Side-chain substitutions in a minibinder against a bacterial kinase

The site on this bacterial kinase posed a problem of mixed chemistry. Its helices presented aliphatic and aromatic side chains alongside charged and polar ones, so a binder had to cover nonpolar surface without stranding groups that need water or a hydrogen-bond partner.

Target sequence, possibly a single domain of the kinase: MTARKTVFNDKQRILRLYSALISRRALSIEEIEDMFFIGRKTVQRDISEIRDFLHDLQVGEPIQSEIVYDRNSKKYKLTEMENLFHVFDKINQIDEDES

Starting minibinder, 78 residues: SLSRLQENIKRAAEALEDKAGSGSDLDAHLLILYFLAALAAGKISIEEFVSEMEKRKDKYKKNEKIIDRVVEDVLARQ

Computed backbone of the complex, before any changes:
């Protein structure tokens, strides 16, 4: 019964969404829907939950990261923070620009 | 060089993500990821990262072991 589909509880899903935003430059709603097998309303609610977390944490902190929506690319991004895994990819030269 | 620290940060973040849903306090995990990302972005120093992690142990006693592990991973030598 627990294997009907991979379903995360709200806490697990929100953590994994935030981790994905940190580890990727940007994510569309469709990418998030596919990643977690959820609908648009749930995606938007999860983004709001992360925004609330950031606002609460950052009271008085020097870092002021936020999730913004880029209307041209239709993707969510984090501001003020380097994409953690993108930096590693560039250093390791995993992307093949050398061809 | 700098690639060793960034590799350590990546490993710490991946290990933290893999622990999601094992009964962990979500706020503690989000907070750890927040400061790992800040460290990777150069917004805080290693010393500041460790200081922030130590400050949060009192509030997140149930997650003390994952906090210790993350600090250990960030500081890891060969």
């Amino acid at each position: 019964m627990t294997a009907r589909k991979t379903v995360f509880n709200d806490k697990q899903r929100i953590l994994r969404l935030y981790s994905a935003l940190i580890s990727r430059r940007a994510l569309s709603i469709e990418e998030i829907e596919d990643m977690f097998f959820i609908g648009r309303k749930t995606v938007q609610r999860d983004i709001s939950e992360i925004r609330d977390f950031l606002h609460d944490l950052q009271v008085g902190e020097p870092i002021q990261s936020e999730i913004v929506y880029d209307r041209n690319s239709k993707k969510y991004k984090l501001t003020e923070m380097e994409n953690l895994f993108h930096v590693f990819d560039k250093i390791n030269q995993i992307d093949e620009d050398e061809s | 060089s700098l690639s060793r620290l960034q590799e350590n940060i990546k490993r710490a973040a991946e290990a933290l993500e893999d622990k999601a849903g094992s009964g962990s306090d979500l706020d503690a995990h989000l907070l750890i990821l927040y400061f790992l990302a800040a460290l990777a972005a150069g917004k805080i120093s290693i010393e500041e990262f460790v200081s922030e992690m130590e400050k949060r142990k009192d509030k997140y006693k149930k997650n003390e072991k994952i906090i210790d592990r993350v600090v250990e991973d960030v500081l890891a030598r060969q």

All structures and effects on binding described here were predicted by computation, and none was measured. Each mutant was built from the best design so far and compared with it. Residues belong to the binder unless identified as the target's.

1. The first mutant combined K10L and E17R in helix 1 with Y34H in helix 2. K10 had no lasting contact, E17 hydrogen-bonded to target S19, and Y34 lay against target L54, L57 and M81 while hydrogen-bonding to target Q58 and the I63 backbone. Predicted binding was far stronger, and all three substitutions were carried forward. L10 reached target I91, R17 kept the hydrogen bond while covering target L15, R16 and I91, and H34 hydrogen-bonded to target Y18 beside target F53 and L57. Added nonpolar contact and the new hydrogen bond probably helped, but no substitution could be credited alone.

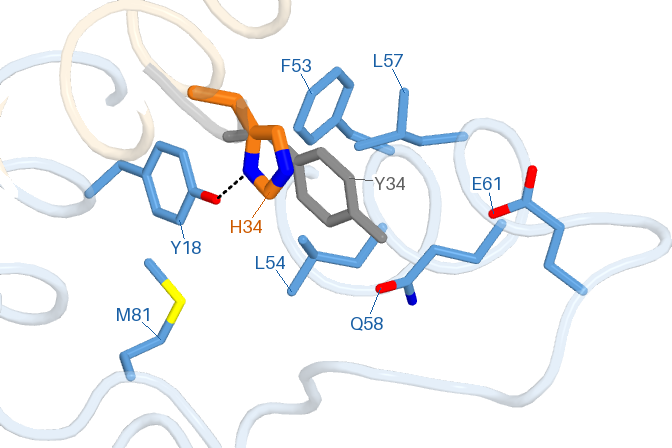
Y34H near target Y18, F53, L57 and Q58, with the old side chain gray, the new one orange and target residues blue. Only one of the repeated predictions is pictured each time, with dashes for its possible hydrogen bonds; the discussion ignores those that don't recur across predictions.

2. L33F enlarged a helix 2 leucine that touched target L15 and F88. The mutant came out behind in the prediction. F33 met target L15, Y18 and S19, while R17 and L26 both lost contact with target L15. The rigid ring may have displaced its neighbors from that shared surface.

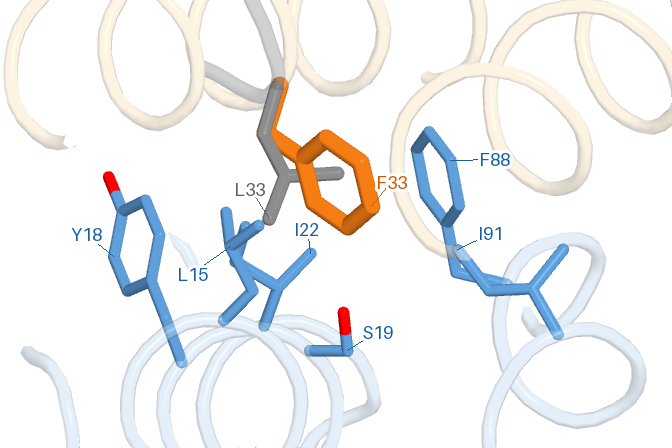
L33F among target L15, Y18, S19 and F88.

3. L10K, D27E and H34F were made together. L10 had rested on target I91, D27 lay near the like-charged target D56, and H34 hydrogen-bonded to target Y18. The set was predicted to diminish binding greatly. No reliable complex emerged, so new contacts could not be assigned. Phenylalanine cannot make histidine's hydrogen bond, and lysine put charge at a nonpolar contact; either could have contributed.

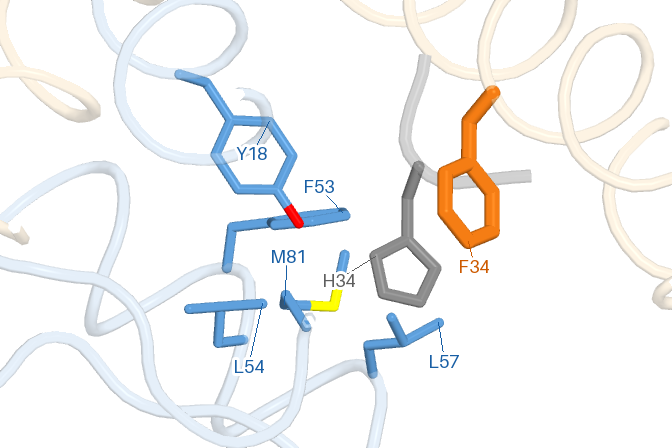
H34F near target Y18, F53 and L57, with the mutant overlaid on the earlier pose.

4. R17W replaced the arginine that covered target L15, R16 and I91 and hydrogen-bonded to target S19. By the model, this mutant was less likely to bind. W17 lay against target L15, R16 and S19, but neighboring D18 lost its backbone hydrogen bond to target Q12 and its salt bridge to target R16. The bulky indole apparently cost more than was gained by removing a positive charge beside target R16.

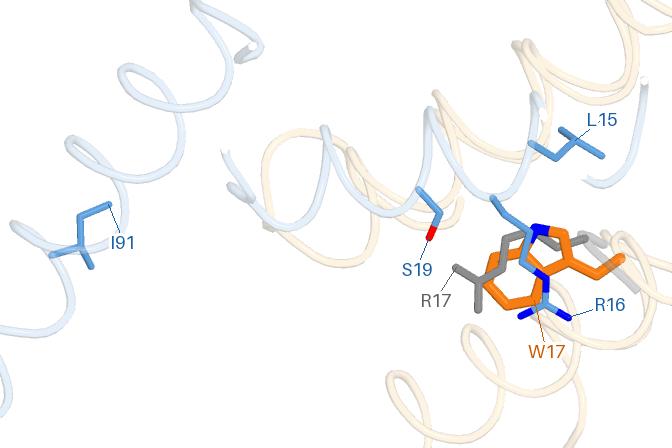
R17W beside target L15, R16, S19 and I91.

5. A20L and G23E altered the loop between helices 1 and 2, and L30M altered helix 2. A20 had touched target K11 and Q12, with its backbone hydrogen-bonded to target N9; G23 grazed target K11; and L30 contacted target L15, Y18 and F53. Predicted binding was much weaker. L20 reached target L15 but lost the hydrogen bond, E23 found no partner, and M30 exchanged target L15 for target I14 and I50. Backbone hydrogen bonds from D18 and G21 also disappeared, suggesting a poorly seated loop.

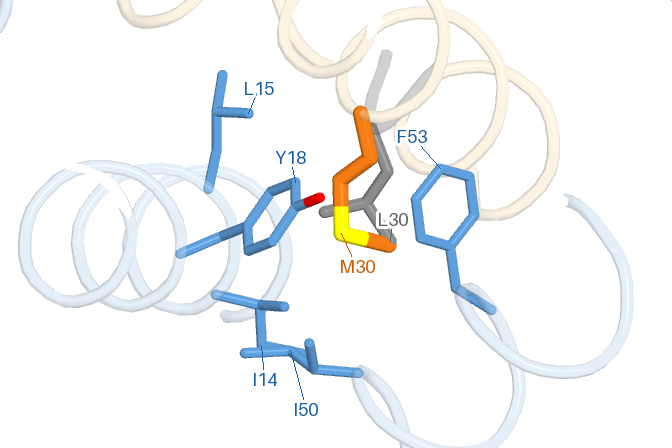
L30M among target I14, L15, Y18, I50 and F53.

6. A20K changed only the loop alanine beside target N9, K11 and Q12. It was predicted to destabilize the complex. K20 made no lasting contact, and the binder shifted, moving L10 from target I91 to target L15, R16 and S19. A long, positive side chain probably fitted poorly so close to target K11.

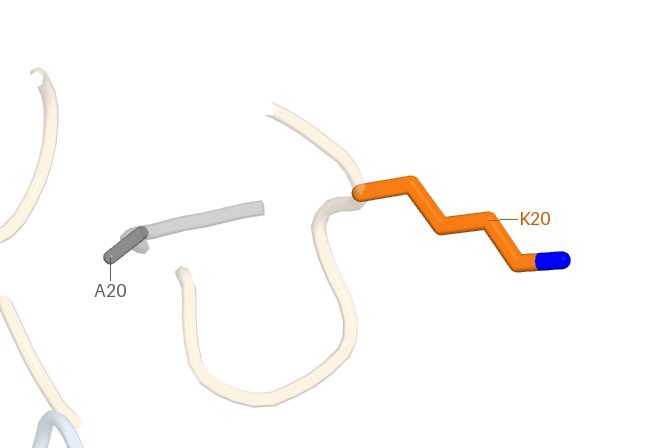
A20K, with the earlier binder overlaid on the new pose and no target residue near enough to draw.

7. L26F replaced a leucine early in helix 2 that nestled against target K11, I14 and L15. The mutant came out far behind in the prediction. The model could not place it with confidence, leaving no contacts to explain the result, although a ring may simply have been too large here.

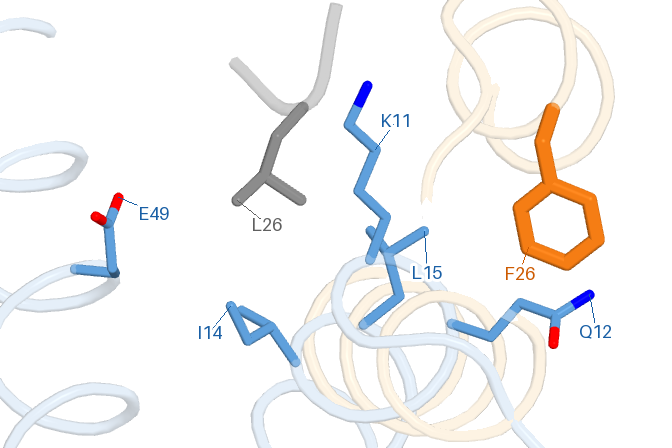
L26F near target K11, I14 and L15, with the mutant overlaid on the earlier pose.

8. This mutant carried R17S, G23E and A37V. R17 had covered target L15, R16 and I91, G23 grazed target K11, and A37 in helix 2 touched target I22, L84 and F88. The combination was predicted to diminish binding. In a shifted pose, S17 only brushed target Q12 and L15, E23 approached the like-charged target E49, and V37 met target I22 and F85. Lost packing, repulsion and added bulk were all plausible causes.

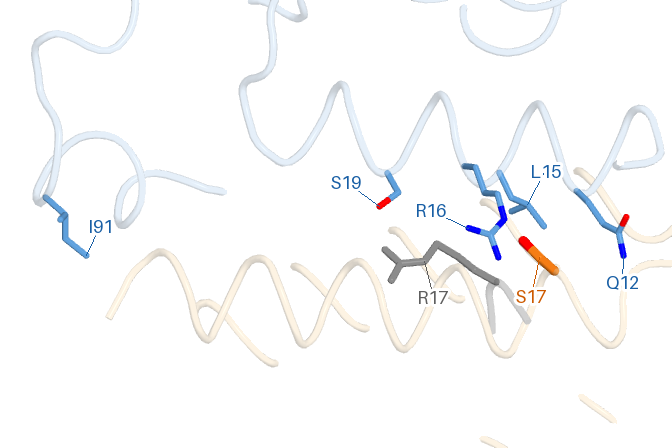
R17S near target Q12, L15, R16 and I91.

9. Q6I, D18S and K43I removed three different interactions. Q6 in helix 1 had touched target V87, D18 bonded to target Q12 and R16, and K43, in the loop after helix 2, hydrogen-bonded to the backbone of target E80. The model made this mutant far less likely to bind. It yielded no dependable pose, so the loss of the D18 salt bridge remained only one candidate explanation.

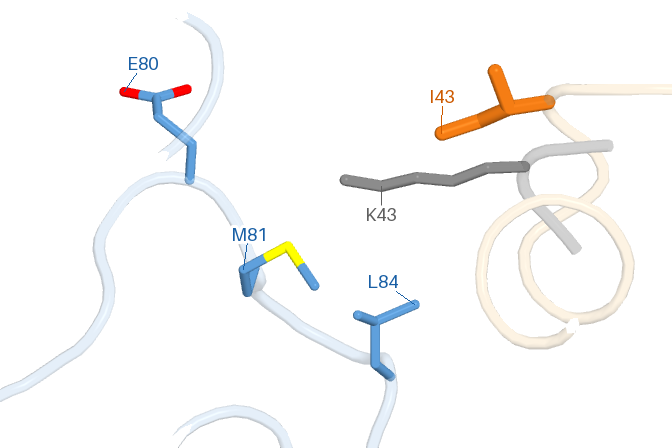
K43I near target E80, M81 and L84, with the mutant overlaid on the earlier pose.

10. S22E and S24Q replaced loop serines whose backbones hydrogen-bonded to target K11, while D27L removed an acid near target D56. Predicted binding was weaker. Q24 kept its hydrogen bond and L27 reached target F53, but E22 lost contact and D18 lost its bonds to target Q12 and R16. The extra nonpolar contact seemingly did not repay the disturbance around the loop.

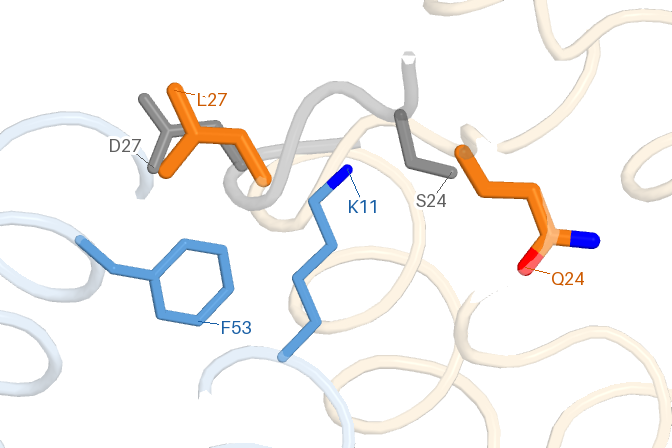
S24Q and D27L with target K11 and F53.

11. R17I replaced the arginine that touched target L15 and I91, hydrogen-bonded to target S19 and lay against the like-charged target R16. The substitution was predicted to boost binding and was carried forward. I17 retained contact with target L15 and R16. Elsewhere, H34 gained packing against target I63 and a hydrogen bond to its backbone, and F35 reached target P62. Isoleucine probably preserved the useful nonpolar contact without arginine's charge or tryptophan's bulk.

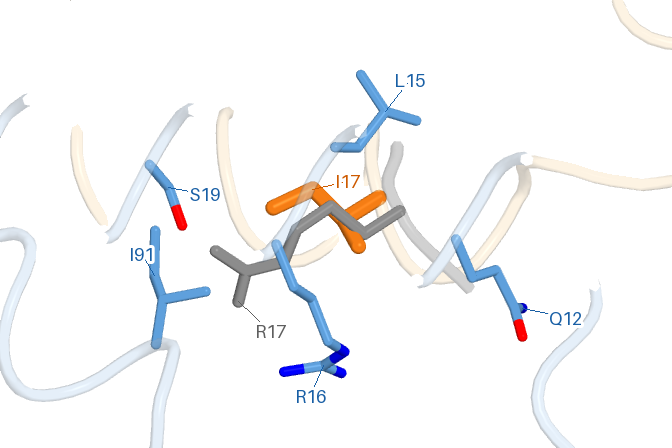
R17I beside target L15, R16, S19 and I91.

12. Q6E, L33G and A40E were introduced into the new best design so far. L33 had contacted target Y18 and F88, whereas Q6 skimmed target F85 and V87, and A40 in helix 2 skimmed target F85. Together they were predicted to destabilize the complex severely, and no trustworthy arrangement was found. Glycine removes packing and tends to weaken helices, and the two acids may have suited their nonpolar surroundings poorly.

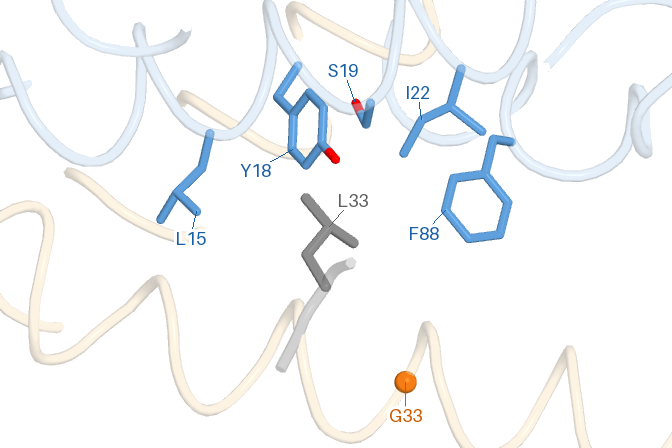
L33G near target L15, Y18 and F88, with the mutant overlaid on the earlier pose.

13. I9A and L31A shortened side chains resting on target F88 and F53, respectively, and A40E added charge near target F85. Predicted binding was far weaker. The binder adopted a different pose, with A31 scarcely reaching target F53 and neither A9 nor E40 holding a contact. Reduced coverage of the aromatic rings was a likely cause, although A40E, shared with the preceding mutant, could also have contributed.

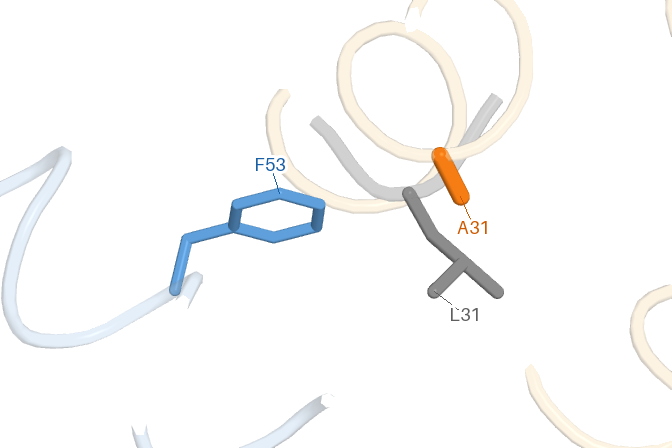
L31A and target F53, with the earlier binder overlaid on the new pose.

14. F35L, A40I and I44M were all nonpolar exchanges. F35 and the loop residue I44 had touched target P62, and A40 grazed target F85. Predicted binding was essentially unchanged, and the substitutions were not kept. L35 and M44 left target P62, while I40 engaged target V87 and F88, so the gain may have offset the losses.

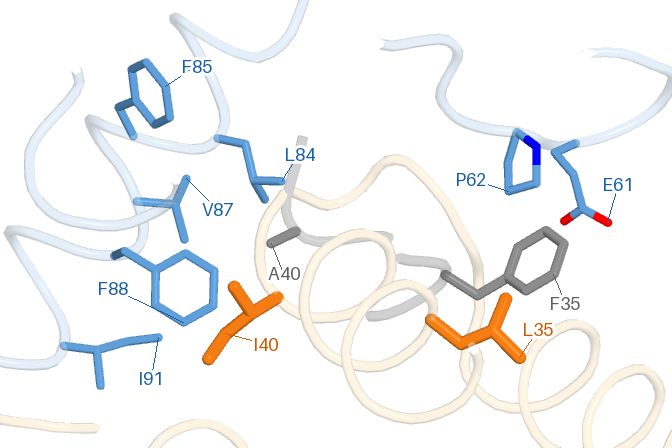
A40I and F35L near target P62, F85, V87 and F88.

15. E14I, H34W and A40Y came next. E14 in helix 1 had lightly touched target K90 and I91, H34 hydrogen-bonded to target Y18 and the I63 backbone, and A40 grazed target F85. The prediction put this mutant far behind. The binder shifted: I14 met target R16, Y40 had no lasting contact, and W34 lay against target L54, L57, L84 and F85 without either hydrogen bond. Tryptophan may have been too large to take histidine's place, though its effect was not isolated.

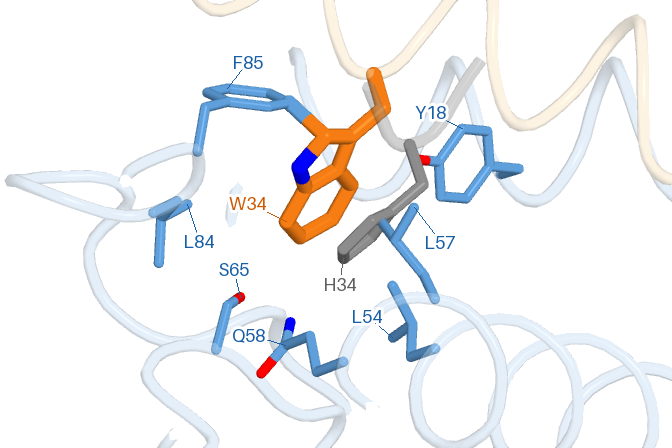
H34W among target Y18, L54, L57, L84 and F85.

16. I17E restored the starting glutamate where isoleucine had covered target L15 and R16. This single substitution was predicted to diminish binding sharply. E17 formed a salt bridge with target R16, but D18 lost its own, and the backbone hydrogen bonds from D18 to target Q12 and from G21 to target K11 vanished. Glutamate probably competed with D18 while giving up the packing on target L15, so the new salt bridge was a poor trade.

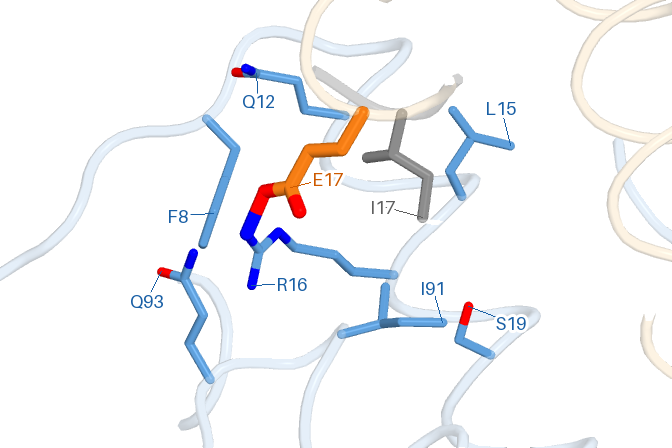
I17E near target Q12, L15, R16 and S19.

17. I9M, A20L and H29F were combined. I9 had touched target F88, A20 adjoined target N9 and K11, and H29 in helix 2 rested on target L15. The mutant was less likely to bind, by the model. M9 lost its contact, while L20 and F29 both touched target L15 and L26 no longer did. As in mutant 5, which shared A20L, D18 and G21 lost backbone hydrogen bonds, suggesting that leucine crowded the loop.

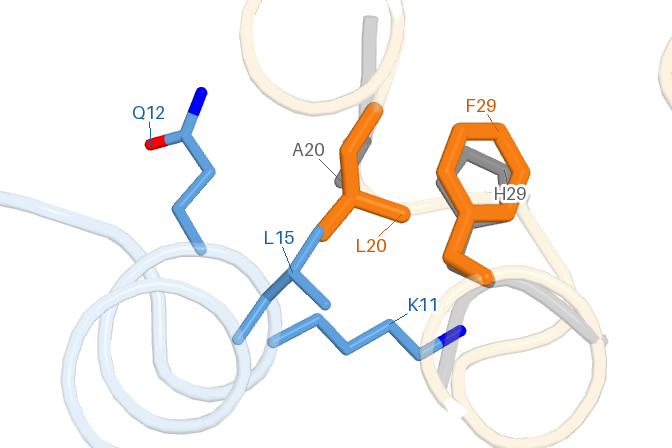
A20L and H29F beside target K11, Q12 and L15.

18. This mutant carried D18E, S22D and L30F. D18 had formed a salt bridge with target R16, the S22 backbone hydrogen-bonded to target K11, and L30 touched target L15, Y18 and F53. The set was predicted to destabilize the complex. F30 additionally reached target I14 and I50, but E18 lacked the salt bridge, D22 lost contact, and H34 lost its hydrogen bond to target I63. Broader packing apparently failed to compensate for these polar interactions.

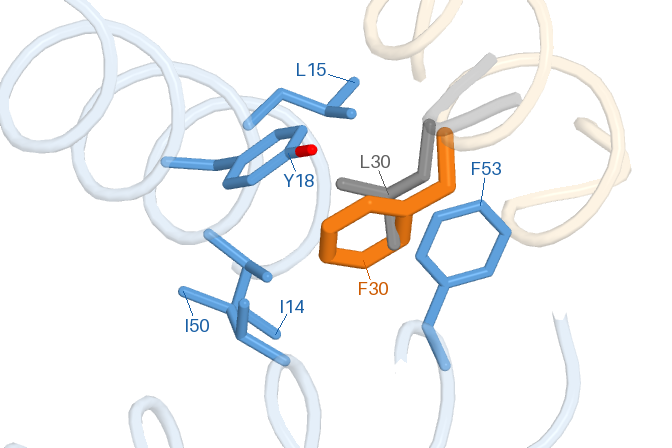
L30F among target I14, L15, Y18, I50 and F53.

The best design overall was mutant 11, which differed from the start by K10L, E17I and Y34H and had far stronger predicted binding.

Final sequence: SLSRLQENILRAAEALIDKAGSGSDLDAHLLILHFLAALAAGKISIEEFVSEMEKRKDKYKKNEKIIDRVVEDVLARQ

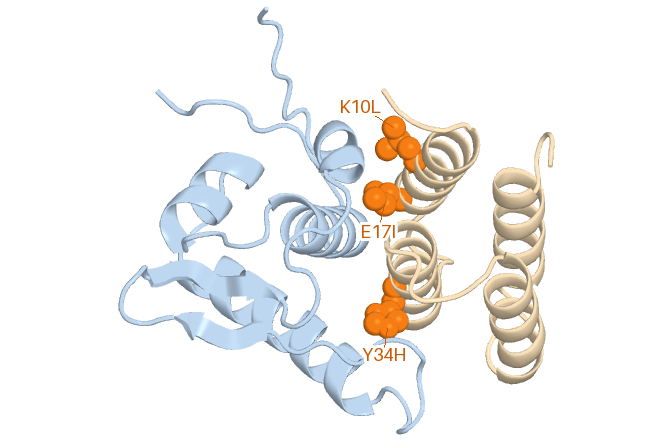
The whole final complex, with the target pale blue, the binder pale orange and side chains that differ from the start as orange spheres.

For this target, the predictions favored a face of medium-sized aliphatic side chains: I9 and L10 against target F88 and I91, I17 against target L15 and R16, and L26, L30, L31 and L33 across target I14, L15, Y18, F53 and F88. The evidence was clearest at position 17, where isoleucine outranked arginine, tryptophan and glutamate. The favored polar contacts were H34 with target Y18 and the I63 backbone, D18 with target R16, and the backbone of a loop of small residues, including A20, with target N9 and K11. Support for positions 9, 10, 18, 30, 31 and 34 came from combined substitutions and was less certain.

The predictions disfavored phenylalanine at positions 26 and 33, long side chains at position 20, an acid at position 17 and, in combinations, trimming the nonpolar face to alanine or glycine. Above all, they favored packing that left the surrounding hydrogen bonds intact over larger side chains that merely reached more of the target.